The target was large ribosomal subunit protein bL12 from Mycoplasmatota.

Target sequence: MAKLTKAEFVSALKEMNIKEVMELIDGLKEEFGIDPTAVVAAAAAPAAEAAEEKTTFNVTLKSDGGNKLAVIKAVKDLLGLGLMDAKKLVESAPVLLKENVKKEEAEELKAKLTEAKAEITLD

Starting binder sequence: SHYSAAEEREAEILALGYGVALMLAYMRGDDREADKIIRRAGERIPLELLRRFMRRVERRARRSGKRTIYKLALAVRYMYNEVVERANQ

All structures and effects on binding described here were predicted by computation, and none was measured.

The first trial, M27Y, ranked lower than the starting design, which remained the template (the best design so far, on which each swap was made). In helix 1 of the binder, Met27 had lain against target Leu13, Asn17 and Val21. The tyrosine variant could not be placed reliably, so contacts did not explain the result, although a rigid ring may have fitted poorly where a flexible chain had sat.

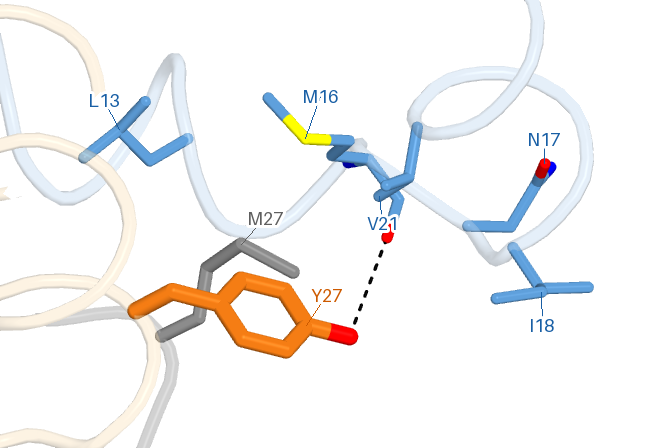
M27Y is shown with the old side chain in gray, the new one in orange, and target Leu13, Met16, Asn17, Ile18 and Val21 in blue. Dashes in these pictures mark polar contacts in a single prediction; the discussion ignores those that don't recur across predictions.

Y78D, in helix 4, was also expected to hurt binding and was dropped. Binder Tyr78 had covered target Leu4, Thr5, Lys6 and Phe9. No dependable model of the new complex emerged, but a short, charged aspartate would probably be a poor substitute for that broad aromatic surface.

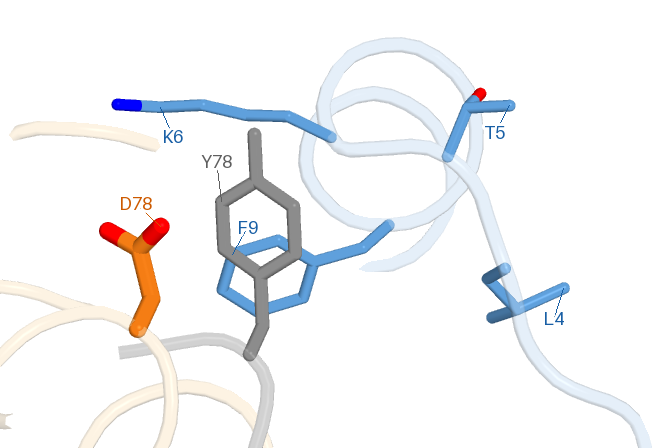
Y78D is shown beside target Leu4, Thr5, Lys6 and Phe9.

The N81Q swap ranked higher and became the template. Asn81, in binder helix 4, had only grazed target Lys3 and Leu4, whereas glutamine rested against both and hydrogen-bonded to the Leu4 backbone. Its extra methylene apparently brought the amide within reach, outweighing the loss of contact between binder Tyr78 and target Leu4.

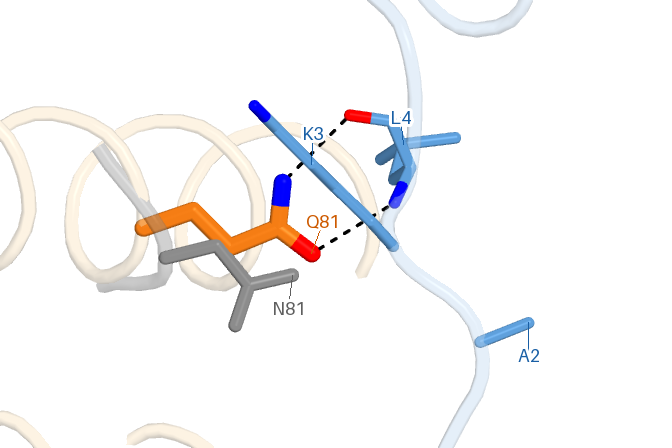
N81Q appears with target Ala2, Lys3 and Leu4.

With R60F, in helix 3, the design ranked below the new template. Binder Arg60 had leaned on target Phe32 and donated a hydrogen bond to the backbone of target Glu31. Phenylalanine touched both residues but could not supply that bond, and binder Lys66 also lost its salt bridge to target Glu31. Nearby packing showed both gains and losses, so the missing polar interactions were a plausible cause.

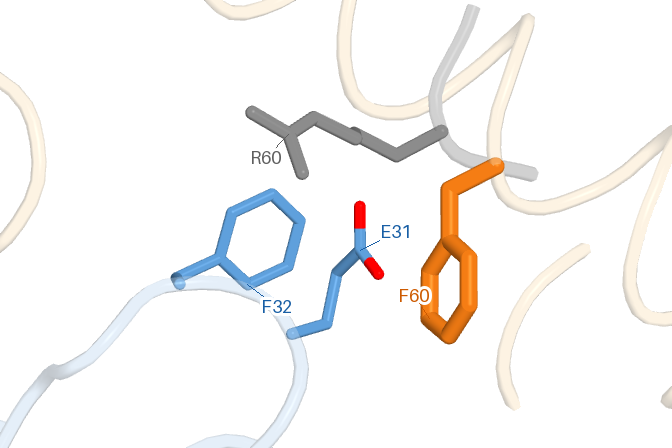
Target Glu31 and Phe32 are drawn next to R60F.

K71I left the ranking about where it was and was not kept. In helix 4, binder Lys71 had hydrogen-bonded to the backbone of target Ala12 and touched target Met16. Isoleucine gave up the bond but met both Leu13 and Met16 of the target, suggesting an even trade of polar for nonpolar contact.

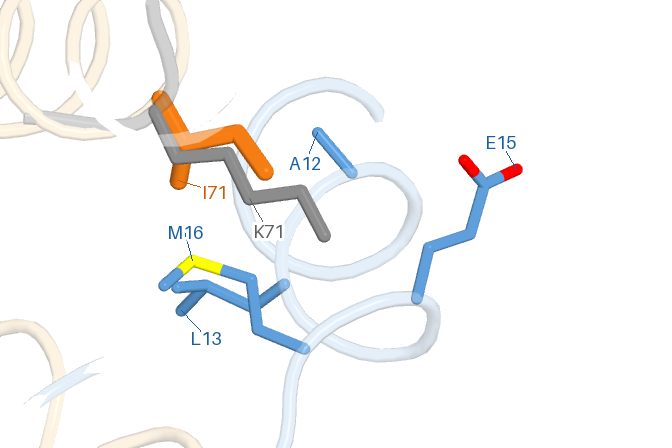
K71I is shown among target Ala12, Leu13, Glu15 and Met16.

The I37F trial, in helix 2, was expected neither to help nor to hurt, and the template stood. Both side chains sat against target Pro46, and the larger ring found no further partner. Either hydrophobic residue seemed sufficient to cover the proline.

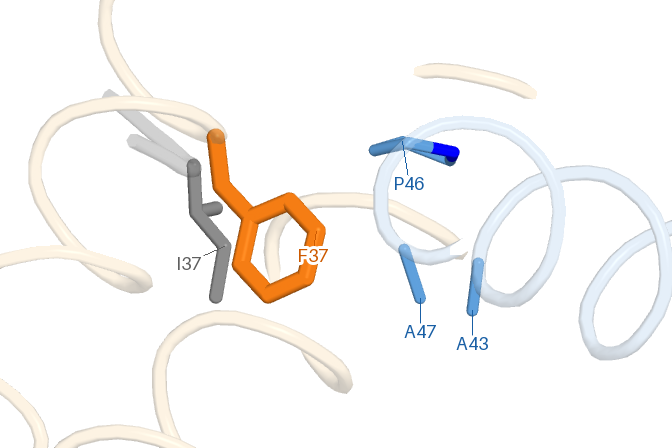
I37F is drawn with target Ala43, Pro46 and Ala47.

E12L was expected to help binding and was carried forward. This helix 1 position contacted target Ile34 before and after the swap, while at target Phe32 a contact from binder Arg56 appeared and one from binder Phe53 disappeared. The likely benefit was a better chemical match, since leucine can cover an isoleucine without drawing a charged group away from water.

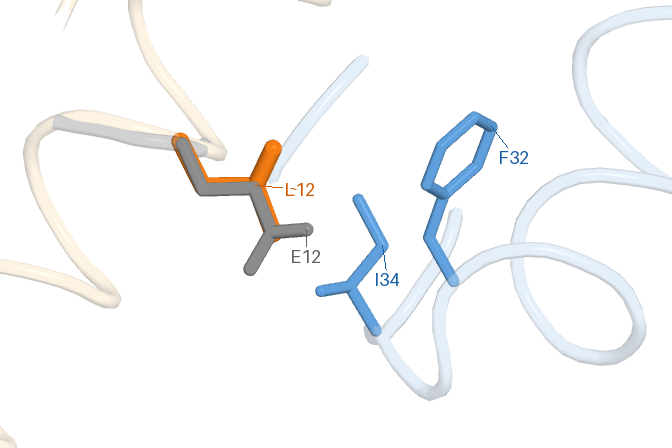
E12L appears alongside target Phe32 and Ile34.

M23I, also in helix 1, ranked about level with the template and was set aside. Binder Met23 had reached target Leu13, Met16 and Leu24, and the shorter, branched isoleucine no longer reached Leu24. Binder Lys71 took over from binder Met27 in touching target Leu13, while losing its bond to target Ala12. The patch appeared to tolerate modest repacking.

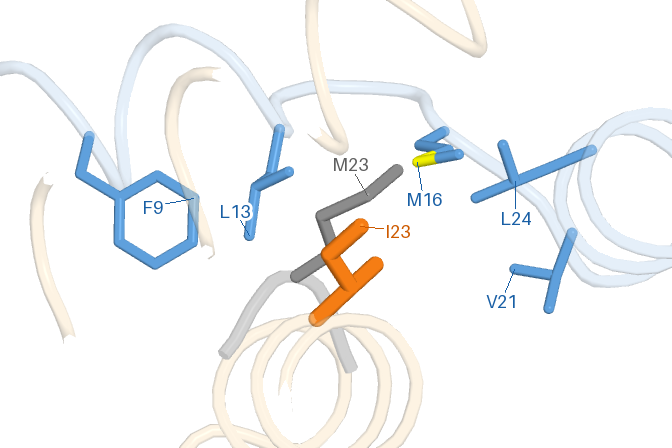
M23I is shown with target Phe9, Leu13, Met16, Val21 and Leu24.

No appreciable change in rank followed D31E, so the template kept its aspartate. Either acid at this helix 2 position formed a salt bridge with target Lys6, whose flexible side chain presumably accommodated the difference in length.

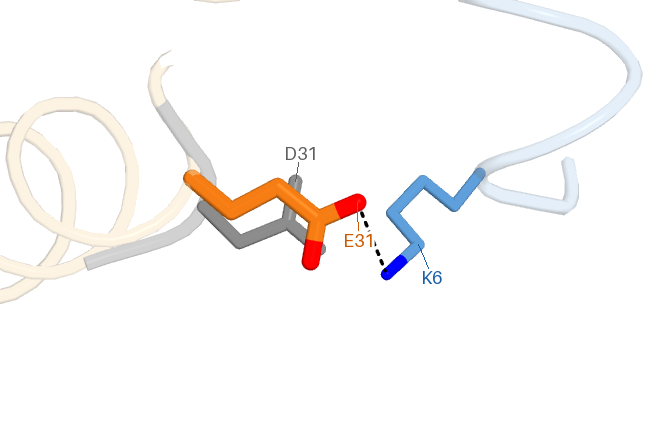
Target Lys6 is drawn beside the binder's D31E swap.

E85A was expected to make little difference and was not adopted. Glu85, in binder helix 4, had formed a salt bridge with target Lys3, whereas alanine made no lasting contact with the target. The bridge therefore seemed to contribute little, as is common for ion pairs that compete with water.

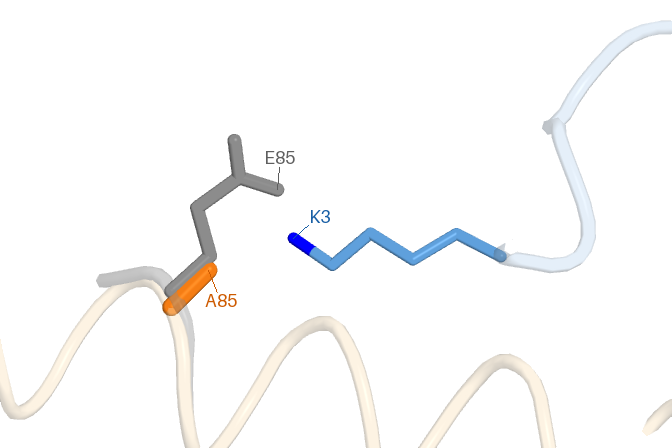
E85A is shown with target Lys3.

The Y26V variant ranked much like the template, which was retained. In helix 1, binder Tyr26 had rested on target Lys6, Phe9 and Val10. Valine kept Phe9 and Val10 and exchanged Lys6 for target Leu13, with small shifts elsewhere. Nonpolar contact, more than the aromatic ring itself, appeared to be what this position needed.

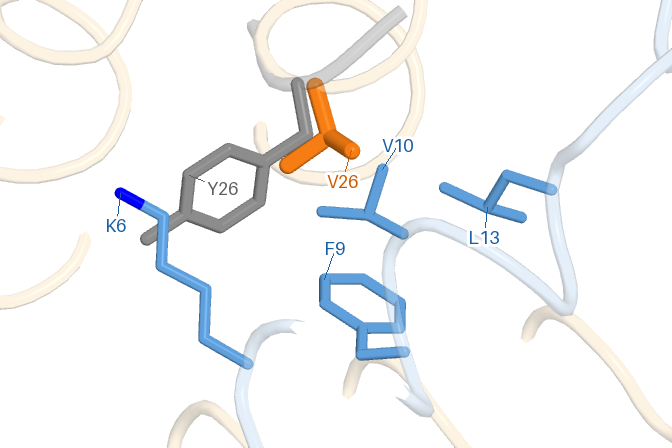
Y26V appears with target Lys6, Phe9, Val10 and Leu13.

K66Y ranked lower and was discarded. From the loop between helices 3 and 4, binder Lys66 had made salt bridges with target Glu30 and Glu31. Tyrosine instead lay along target Asp26, Gly27 and Glu30. On so acidic a surface, packing by a neutral ring probably could not make up for the lost positive charge.

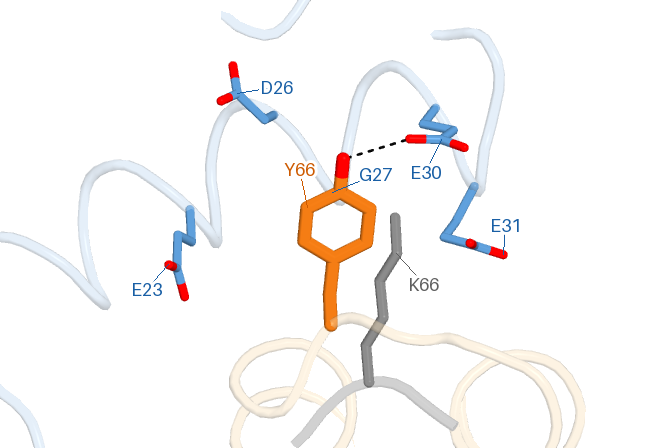
K66Y is drawn with target Glu23, Asp26, Gly27, Glu30 and Glu31.

The E85H trial ranked about the same as the template and did not replace it. Like alanine, histidine gave up the salt bridge to target Lys3 and found no stable partner, again suggesting that this bridge was dispensable. Elsewhere, binder Glu33 gained a hydrogen bond to the backbone of target Ala47, and binder Arg44 lost its bridge to target Glu49.

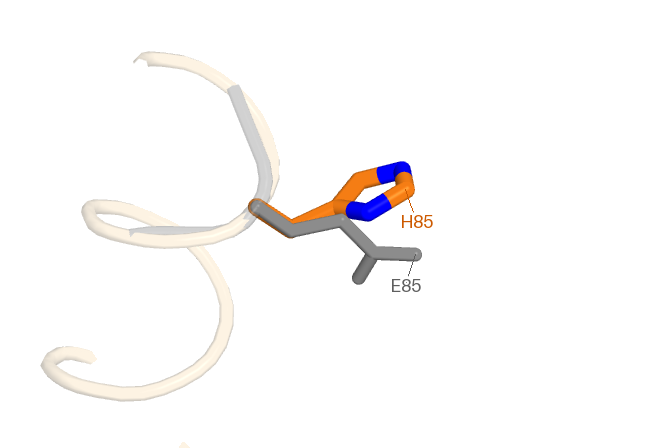
E85H is shown with the old binder overlaid on the new pose and no target residue near enough to draw.

Y78P was expected to hurt binding severely and was rejected. In the template, binder Tyr78 had pressed against target Thr5, Lys6 and Phe9, but the variant's placement was too uncertain for its contacts to be read. As with aspartate, losing the aromatic surface was a likely cost. Proline also lacks a backbone amide hydrogen and may have distorted helix 4, which could account for the larger drop.

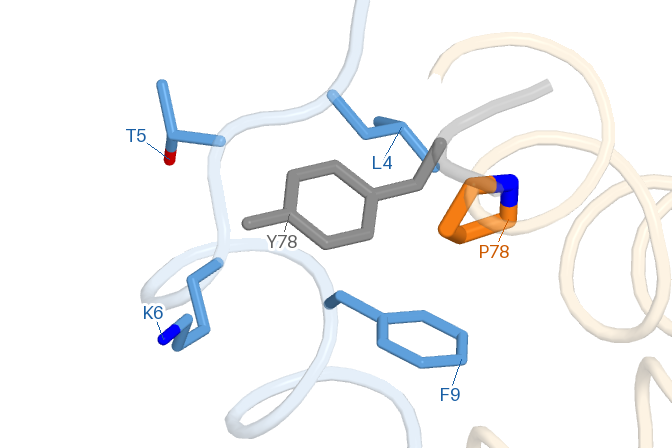
Target Leu4, Thr5, Lys6 and Phe9 are drawn around Y78P.

E33L, in helix 2, ranked higher and was taken into the template. Binder Glu33 had scarcely reached target Ala47, while leucine settled onto both Pro46 and Ala47. Binder Lys36 also gained contact with target Pro46 and Glu49, including a salt bridge to the latter. Leucine probably suited the nonpolar proline and alanine better, and removing a negative charge may have eased the approach to the target's glutamate.

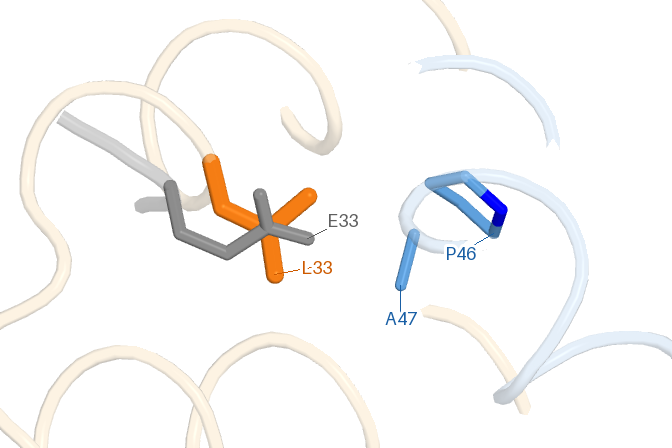
E33L is shown next to target Pro46 and Ala47.

R55F was expected to leave binding essentially unchanged and was not retained. Arg55, in binder helix 3, had only brushed target Met1, and phenylalanine made no persistent target contact. The position seemed too peripheral for the swap to matter.

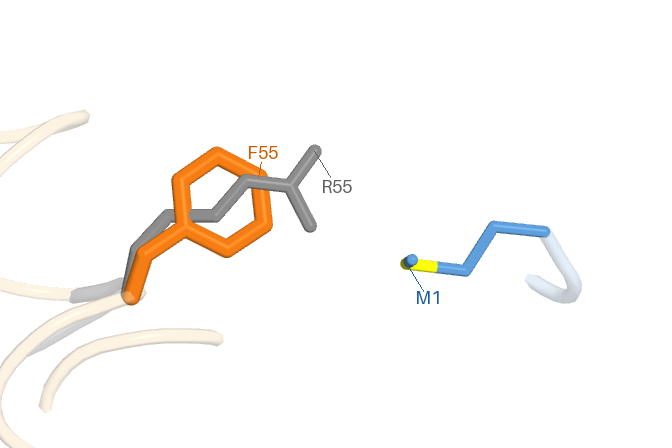
R55F appears with target Met1.

The I13E swap ranked lower, leaving the template as it was. In helix 1, binder Ile13 had nestled against target Ile34, Ala38 and Val39. Glutamate lost Ala38, and the contacts of binder Leu14, Leu16, Tyr18 and Val20 were rearranged. Placing a carboxylate against these nonpolar residues was probably costly, consistent with the benefit of removing one at neighboring position 12.

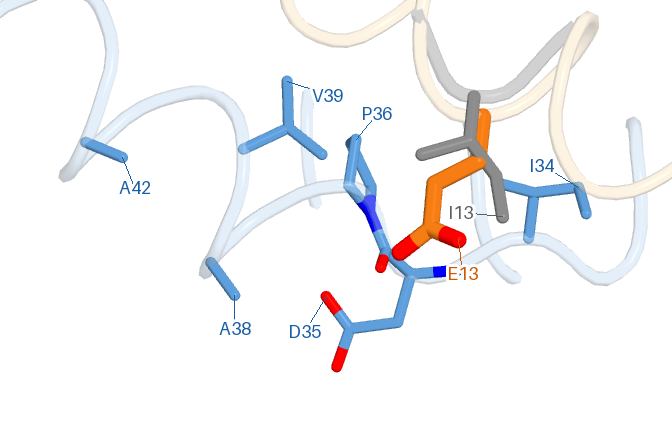
I13E is drawn with target Ile34, Asp35, Pro36, Ala38, Val39 and Ala42.

The best design overall carried E12L/E33L/N81Q. It ranked far higher than the starting design, and its interface was predicted with confidence.

Final binder sequence: SHYSAAEEREALILALGYGVALMLAYMRGDDRLADKIIRRAGERIPLELLRRFMRRVERRARRSGKRTIYKLALAVRYMYQEVVERANQ

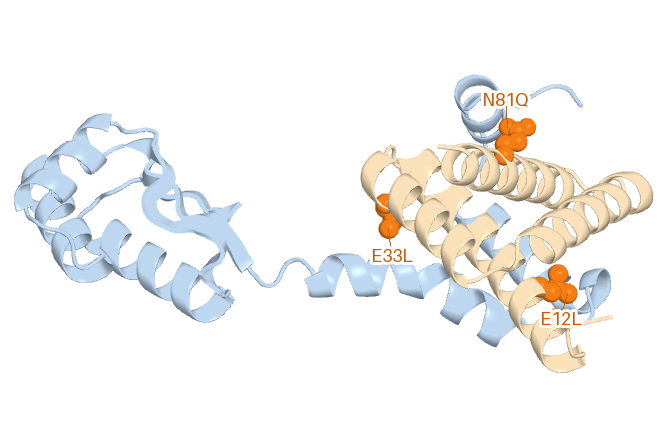
The whole final complex is shown with the target in pale blue, the binder in pale orange, and the side chains that differ from the start as orange spheres.

Taken together, the predictions favored a binder that met this target's broad nonpolar surface with hydrophobic side chains. These included leucine at binder position 12 against target Ile34, isoleucine at 13 against target Ile34, Ala38 and Val39, and leucine at 33 against target Pro46 and Ala47. Flexible methionine was preferred to tyrosine at binder position 27, beside target Leu13 and Val21, and tyrosine was preferred to aspartate or proline at 78, over target Thr5, Lys6 and Phe9. Binder positions 23, 26 and 37 also lay in the interface but accepted the other hydrophobic residues tried. Further modelled packing came from binder Leu16, Val20, Leu22, Leu24, Ile69, Leu72 and Leu74, among others, none of which was varied.

The favored polar residues each had a specific partner. Binder Gln81 was long enough to reach the backbone of target Leu4, while binder Arg60 and Lys66 supplied positive charge and hydrogen-bond donors near target Glu31. By contrast, the salt bridge from binder Glu85 appeared optional, binder Lys71 could trade its hydrogen bond for packing, and either acid served at binder position 31.

The predictions argued against acidic side chains at binder positions 12, 13, 33 and 78, against aromatic rings in place of binder Met27, Arg60 or Lys66, and most strongly against proline at position 78 within the binder's fourth helix.